# Nanobody substitutions at a methyltransferase-family target

The target was a bacterial methylated-DNA-[protein]-cysteine S-methyltransferase DNA binding domain-containing protein.

Target sequence: MPKIDRKFKDMVYYFVFQIPEGRVMTYGQLATLCGYPRAARAVGQIAHFGPIDLPWHRVVNKKGGLAATFSFGGLEGQRKLLEQEGIDIVDNRINNLEEYLWQPINYR

Starting nanobody, numbered sequentially: QLQLVESGGGLVQAGGSLRLSCTASGSTGSMGWFRQGPGKEREFVAYISGDGDSTYYADSVKGRFTISRDNAKNTLYLQMNSLKSEDTAVYYCAAIDYSSRGTRVWGKGTRVTVSS

Predicted starting complex, target first:
Amino acid sequence: MPKIDRKFKDMVYYFVFQIPEGRVMTYGQLATLCGYPRAARAVGQIAHFGPIDLPWHRVVNKKGGLAATFSFGGLEGQRKLLEQEGIDIVDNRINNLEEYLWQPINYR
Amino acid sequence: QLQLVESGGGLVQAGGSLRLSCTASGSTGSMGWFRQGPGKEREFVAYISGDGDSTYYADSVKGRFTISRDNAKNTLYLQMNSLKSEDTAVYYCAAIDYSSRGTRVWGKGTRVTVSS
């Protein structure tokens, strides 16, 4: 796994800042778009230690699972934020994840 | 509710410069600039973190545009140099308002027209 450098962190912040209300991305999807497709764990570290003012509630694991370490109230906090955006959550996992995945148009 | 107001747009010759400003009604976290050209979708231009330490630019503007902020004035800036006709767009300021559960807030935009 590559070291988390400033460029990688900045690219992750850039994509997370853009995620629309009612949509999500996965840690793996972010890692791939940033040029490090095997670095999903590093994206998780960036989310954990990154700016709390980004919409990290819109970032989930590959099965749509929520984060117990989410800064605004853990699993319940993240669930409430996503449900307020119209995302269907069952057992702390997004139901039908593919329905809510977002792909930036400018970065295929 | 957080409000954002852009200013500084106008008509400029290709190769010229403009500086856009965005004043927030209160403290903000991360902010960015987006733009929408004629007949195009809104696209990302630049991002800056709440403390100003992290920036990122779209490839189309790297080296020509500089994003900055003055947190004492709740103001975001975009210095645009070496302007090209393809930079013609309405430029929008954006921020995430966590007091509204992470709602993205937009300004009404400021128009930039680059004549060749």
């Amino acid at each position: 796994m590559p070291k988390i450098d400033r460029k990688f962190k900045d690219m992750v912040y850039y994509f997370v800042f853009q995620i629309p209300e009612g949509r999500v991305m996965t840690y793996g999807q972010l890692a791939t778009l940033c040029g490090y497709p095997r670095a999903a764990r590093a994206v998780g570290q960036i989310a954990h230690f990154g700016p709390i003012d980004l919409p990290w509630h819109r970032v989930v694991n590959k099965k749509g699972g929520l984060a117990a370490t989410f800064s605004f109230g853990g699993l319940e906090g993240q669930r409430k934020l996503l449900e307020q955006e119209g995302i269907d959550i069952v057992d702390n996992r997004i139901n039908n994840l593919e329905e809510y995945l977002w792909q930036p148009i400018n970065y295929r | 509710q957080l409000q954002l107001v852009e200013s500084g747009g106008g008509l400029v010759q290709a190769g010229g410069s403009l500086r856009l400003s965005c004043t927030a009604s209160g403290s903000t976290g991360s902010m960015g600039w987006f733009r929408q050209g004629p007949g195009k979708e809104r696209e990302f231009v630049a991002y800056i973190s709440g403390d100003g330490d992290s920036t990122y630019y779209a490839d189309s503007v790297k080296g020509r545009f500089t994003i900055s902020r003055d947190n004492a004035k709740n103001t975001l800036y975009l210095q645009m140099n070496s302007l090209k006709s393809e930079d013609t767009a309405v430029y929008y300021c954006a921020a995430i308002d966590y007091s509204s559960r992470g709602t993205r807030v937009w300004g009404k935009g400021t128009r930039v027209t680059v004549s060749s």

All structures and binding effects described here were computed, not measured.

## CDR2 and the target's N-terminal helix

Tyr56Val made the starting nanobody a poorer predicted binder. Tyr56, at the edge of CDR2, had rested against target Asp10, Met11 and Tyr14, and the candidate could not be placed reliably. Valine was probably too short to cover this stretch of helix.

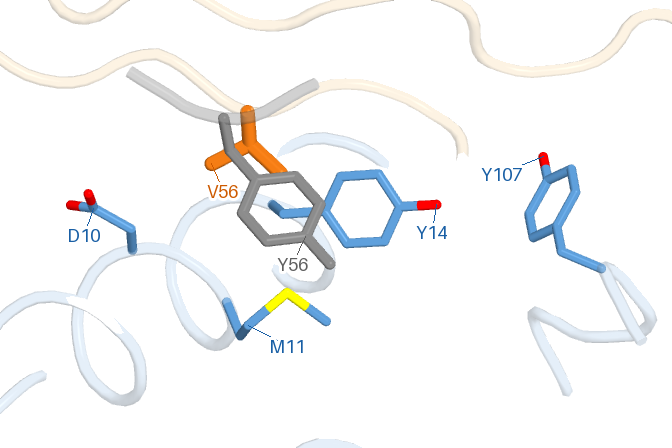
Tyr56Val near target Asp10, Met11 and Tyr14, with the old side chain gray, the new one orange and target residues blue. In every panel, a dashed line is a polar contact in that particular model; the text follows the consensus of the predictions, so the two can differ.

## The binding loops around target Phe17 and Asp53

Ser30Arg + Asp97Glu + Arg104Met also gave a poorer predicted binder than the start, with no dependable pose. In CDR1, Ser30 had touched target Phe17 and hydrogen-bonded to target Asp53. In CDR3, Arg104 had bonded to the backbone of target Gln18, while Asp97 had no stable contact. Methionine cannot replace arginine's hydrogen-bond donors, which may have contributed.

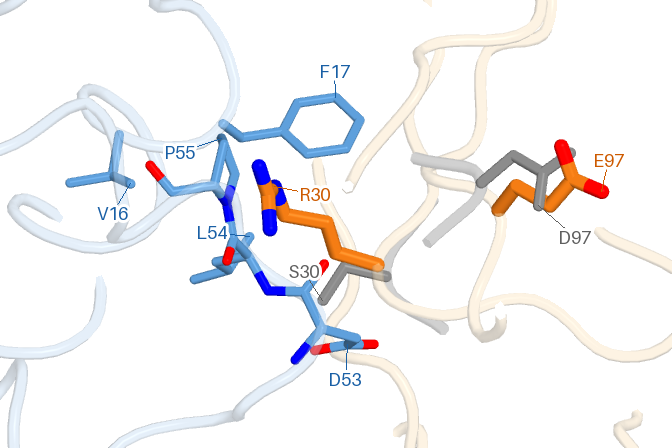
Ser30Arg + Asp97Glu overlaid on the earlier pose, near target Phe17, Asp53 and Leu54.

Gly29Tyr + Ser30Phe + Arg104Leu produced a much poorer predicted binder. Binder Gly29 had only grazed target Asp53, and the new contacts were uncertain. Crowding in CDR1 and the loss of polar side chains at binder positions 30 and 104 were both plausible causes.

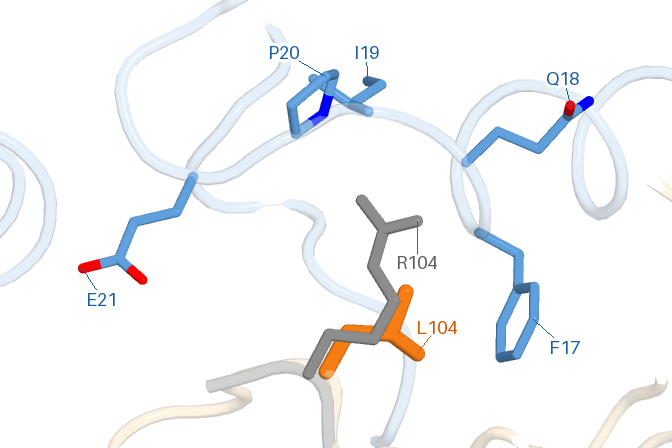
Arg104Leu overlaid on the earlier pose, beside target Phe17, Gln18 and Ile19.

With Ser30Ile + Ser54Tyr + Arg101Tyr, the nanobody was a poorer predicted binder. Ser54 in CDR2 had hydrogen-bonded to target Asp10 and touched Tyr13, while Arg101 in CDR3 had lain against target Leu81. No convincing complex emerged, perhaps because bulkier residues replaced both hydrogen-bonding serines.

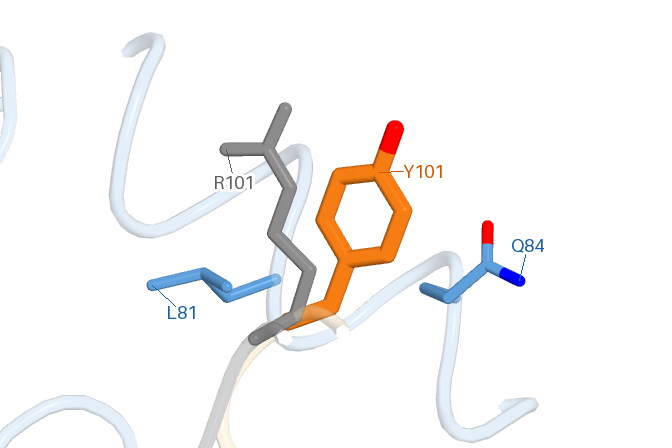
Arg101Tyr near target Leu81 and Gln84.

The candidate Ser30Gly + Asp97Glu + Ser100Arg was a poorer predicted binder, leaving the start as the incumbent. Its placement was unresolved. Of the replaced residues, only Ser30 had engaged the target steadily, so losing its hydroxyl may have mattered, although CDR3 could also have changed shape.

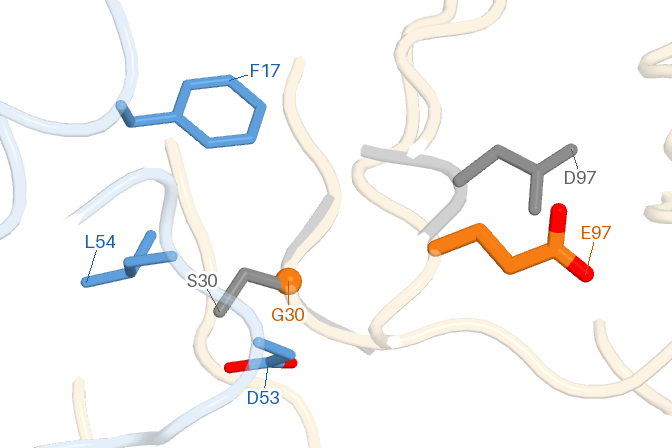
Ser30Gly + Asp97Glu overlaid on the earlier pose, with target Phe17, Asp53 and Leu54.

Thr55Ile + Ile96Gly + Tyr98Arg yielded a much better predicted binder and became the incumbent. In CDR3, Ile96 had pressed against target Phe17 and Pro55, whereas glycine only brushed Phe17 and Asp53. Binder Tyr98 had contacted target Asp53, Phe72 and the Leu54 backbone, while arginine lay against Ile52 and Asp53. Binder position 55 lost a marginal contact with target Asp10.

The pose shifted, and binder Asp51 and Asp53 formed salt bridges with target Arg6. Binder Tyr47 moved from target Tyr13 to Tyr14, while binder Ser30 lost a hydrogen bond to target Asp53. Removing bulk at position 96 may have let the nanobody settle differently, but no substitution was tested alone.

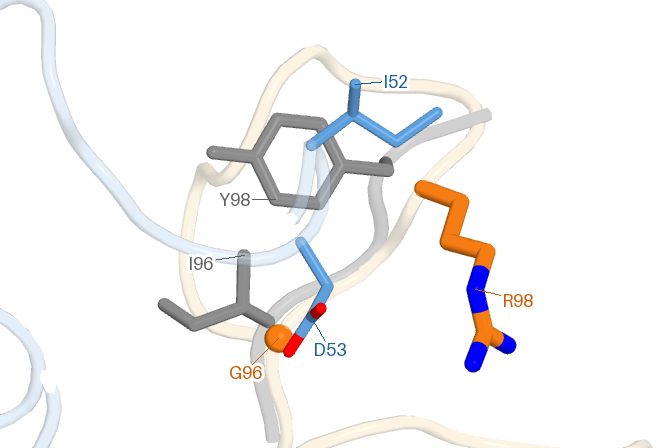
Tyr98Arg + Ile96Gly near target Ile52 and Asp53, with the old binder overlaid on the new pose.

Ser30His + Asp51Gln + Arg101Val gave a better predicted binder, and all three were carried forward. Binder His30 kept serine's contacts, reached target Pro51 and Leu54, and added a hydrogen bond to target Asp53. Binder Val101 retained target Phe72 and gained Ile52. These gains apparently outweighed the loss of binder Asp51's salt bridge and Arg98's packing.

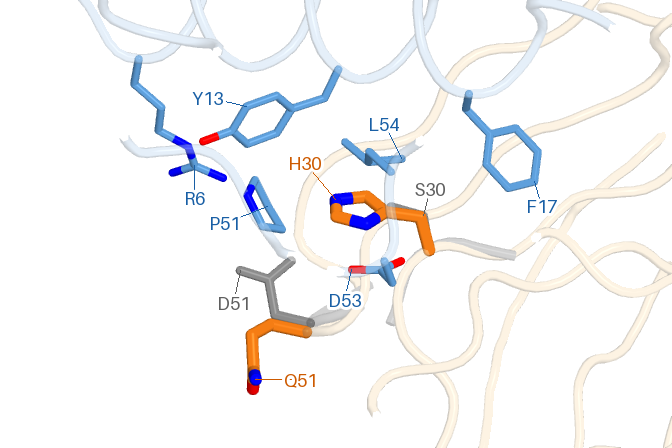
Ser30His + Asp51Gln with target Arg6, Phe17, Pro51, Asp53 and Leu54.

## CDR3 and neighboring CDR1

Arg104Lys left predicted binding essentially unchanged and was not kept. Binder Arg104 had lain against target Phe17 and bonded to the backbones of Phe17 and Ile19, close to the like charge of target Arg58. Lysine preserved the Phe17 interactions, suggesting that another long, positive donor could serve.

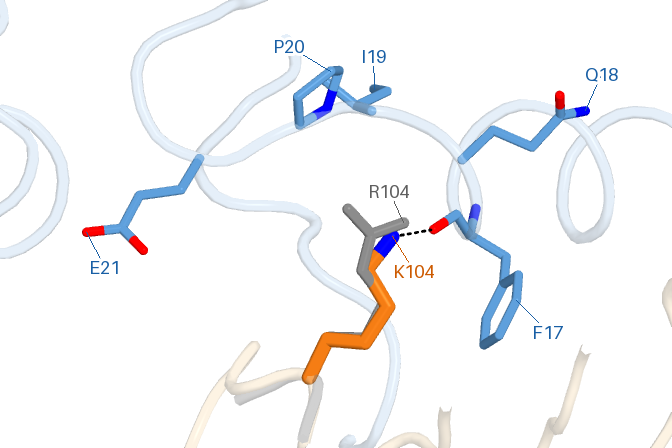
Arg104Lys beside target Phe17, Gln18 and Ile19.

Gly29Tyr + Arg98Tyr + Val101Arg was a comparable predicted binder, so the incumbent stayed. Both tyrosines met target Asp53, and binder Tyr98 also reached target Ile52. Binder Arg101 kept target Phe72 but lost Ile52. The changes may have offset one another, or each mattered little.

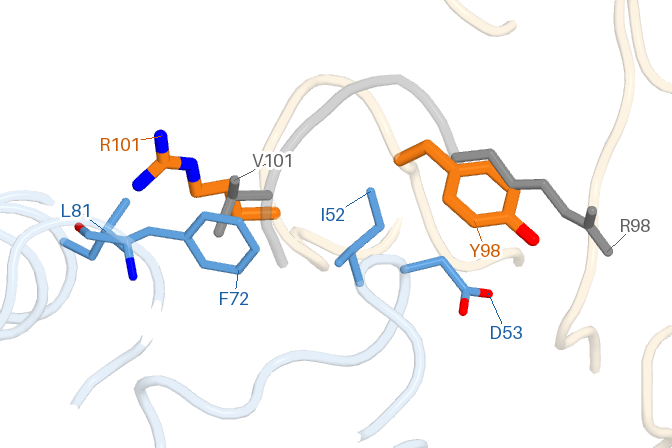
Val101Arg + Arg98Tyr near target Ile52, Asp53 and Phe72.

Restoring starting residues through His30Ser + Gly96Ile + Val101Arg made a much poorer predicted binder. No reliable pose remained. Since the preceding candidate had tolerated Val101Arg, the likelier causes were losing histidine's reach to target Pro51 and Leu54, returning bulk near target Phe17, or both.

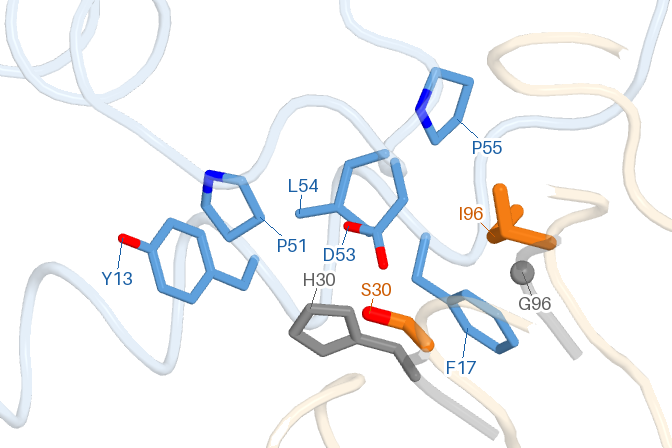
His30Ser + Gly96Ile with target Phe17, Pro51, Asp53 and Pro55.

Arg98Val was neither a better nor a poorer predicted binder and was set aside. Both side chains only skimmed target Ile52 and Asp53, so arginine's charge seemed to contribute little here.

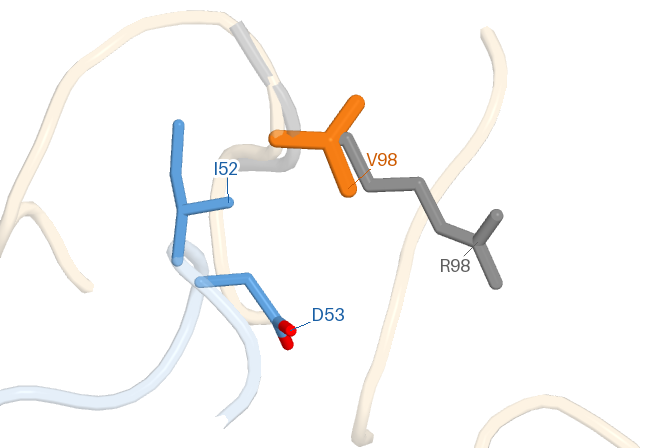
Arg98Val beside target Ile52 and Asp53.

## CDR2 beside target Asp10

Ser54Val made a better predicted binder, which became the incumbent. Valine, like serine, sat against target Asp10. Elsewhere, binder Asp59 gained contact with target Asn106 and binder Arg98 with target Ile52, while binder Val101 and Gly102 lost their Ile52 interactions. The branched side chain may have adjusted the fit, but the contacts offered no clear explanation.

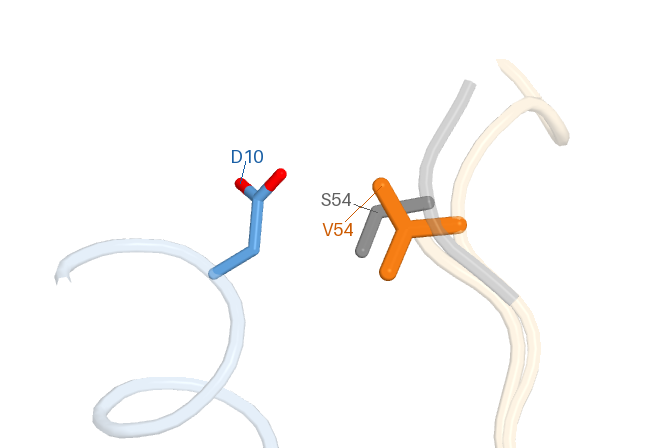
Ser54Val beside target Asp10.

## Target Phe17 and the adjacent loop

Met31Gly resulted in a poorer predicted binder. Both residues, at the end of CDR1, made only glancing contact with target Phe17. The binder's new Asp59 and Arg98 contacts disappeared, although its Glu41 gained a salt bridge with target Arg108 and its Gly102 again bonded to target Ile52. Methionine may have supported the loop from within the nanobody.

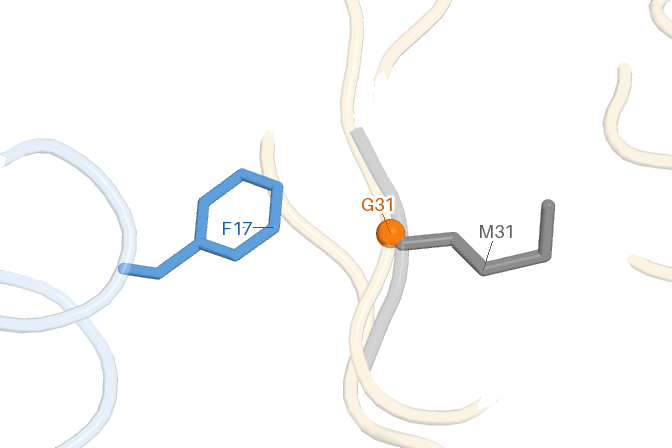
Met31Gly near target Phe17.

A much poorer predicted binder came from Gly96Arg. The glycine had scarcely touched target Asp53, yet the candidate had no trustworthy placement. This suggested that the incumbent's pose left little room for a side chain at the base of CDR3.

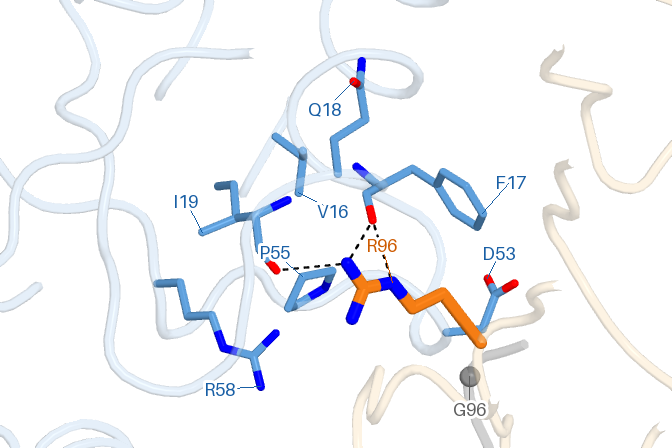
Gly96Arg among target Phe17, Asp53, Pro55 and Arg58.

Arg98Tyr + Val101Ser + Arg104Leu was also a much poorer predicted binder. The replaced residues had contacted target Ile52, Phe72 and Phe17, respectively, and the new arrangement was uncertain. Tyrosine at binder position 98 had been tolerated earlier, so suspicion fell on reduced packing at 101 or leucine's inability to replace the hydrogen bond to the target backbone.

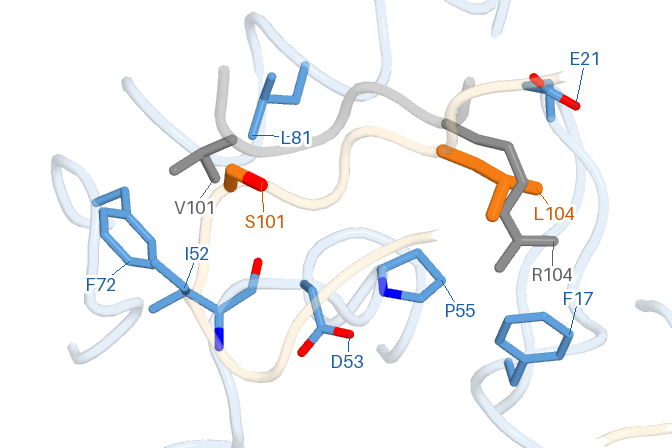
Arg104Leu + Val101Ser overlaid on the earlier pose, near target Phe17, Ile52 and Phe72.

His30Phe alone made a much poorer predicted binder. Phenylalanine still met target Phe17, Pro51 and Leu54, added Tyr13, and kept the backbone hydrogen bond to target Asp53. However, it lost histidine's packing and side-chain hydrogen bond with that aspartate. An aromatic ring without a polar group apparently suited this acidic neighbor badly.

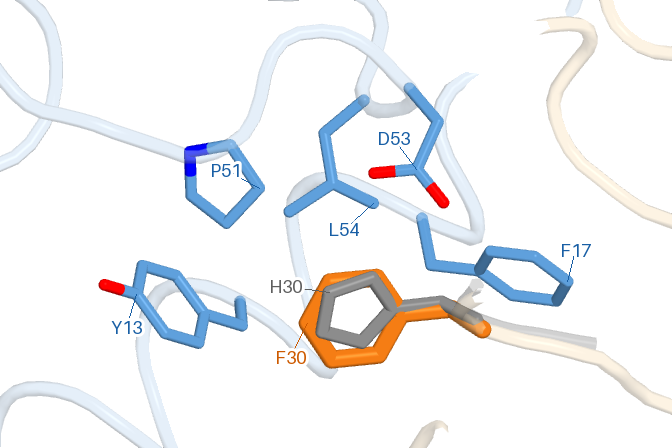
His30Phe with target Tyr13, Phe17, Pro51, Asp53 and Leu54.

Gly29Tyr + His30Tyr + Arg104Met gave a much poorer predicted binder. It removed the histidine bonded to target Asp53 and the arginine bonded to the target Phe17 backbone, and no pose could be assigned with confidence. Tyrosine's hydroxyl may have lain too far out to stand in for histidine, though the effects could not be separated.

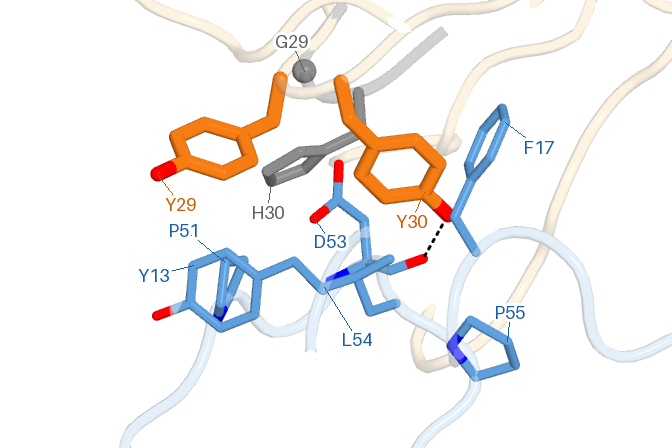
His30Tyr + Gly29Tyr near target Phe17, Pro51, Asp53 and Leu54.

## The whole interface

The best design was the incumbent established by Ser54Val, a much better predicted binder than the start, with a confidently modelled interface. It carried Ser30His + Asp51Gln + Ser54Val + Thr55Ile + Ile96Gly + Tyr98Arg + Arg101Val.

Final sequence: QLQLVESGGGLVQAGGSLRLSCTASGSTGHMGWFRQGPGKEREFVAYISGQGDVIYYADSVKGRFTISRDNAKNTLYLQMNSLKSEDTAVYYCAAGDRSSVGTRVWGKGTRVTVSS

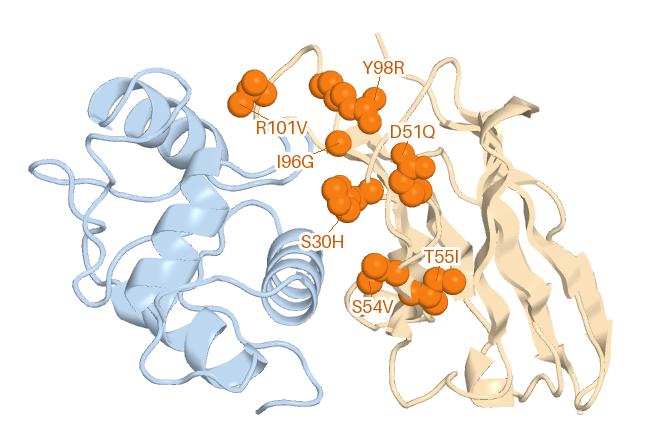
The final complex, with the target pale blue, the binder pale orange and side chains that differ from the start as orange spheres.

The predictions favored aromatic coverage of the target's N-terminal helix, with binder Phe34, Phe44, Tyr47 and Tyr56 spread over target Met11, Tyr14, Phe17 and Gln18, although only Tyr56 was varied. At binder position 30 they favored histidine, which combined packing against target Phe17 with hydrogen bonding to target Asp53. Glycine suited binder position 96, and arginine or lysine at 104 supplied a donor to the target backbone.

In CDR2, valine was preferred to serine at 54, and binder Asp53 paired with target Arg6. Binder position 98 was permissive, and either valine or arginine at 101 could contact target Phe72. The predictions argued against phenylalanine at binder position 30, bulk at 96, and trimming Met31 to glycine or Tyr56 to valine. Nonpolar residues at 104 also appeared unfavorable, though they were tested only alongside other substitutions.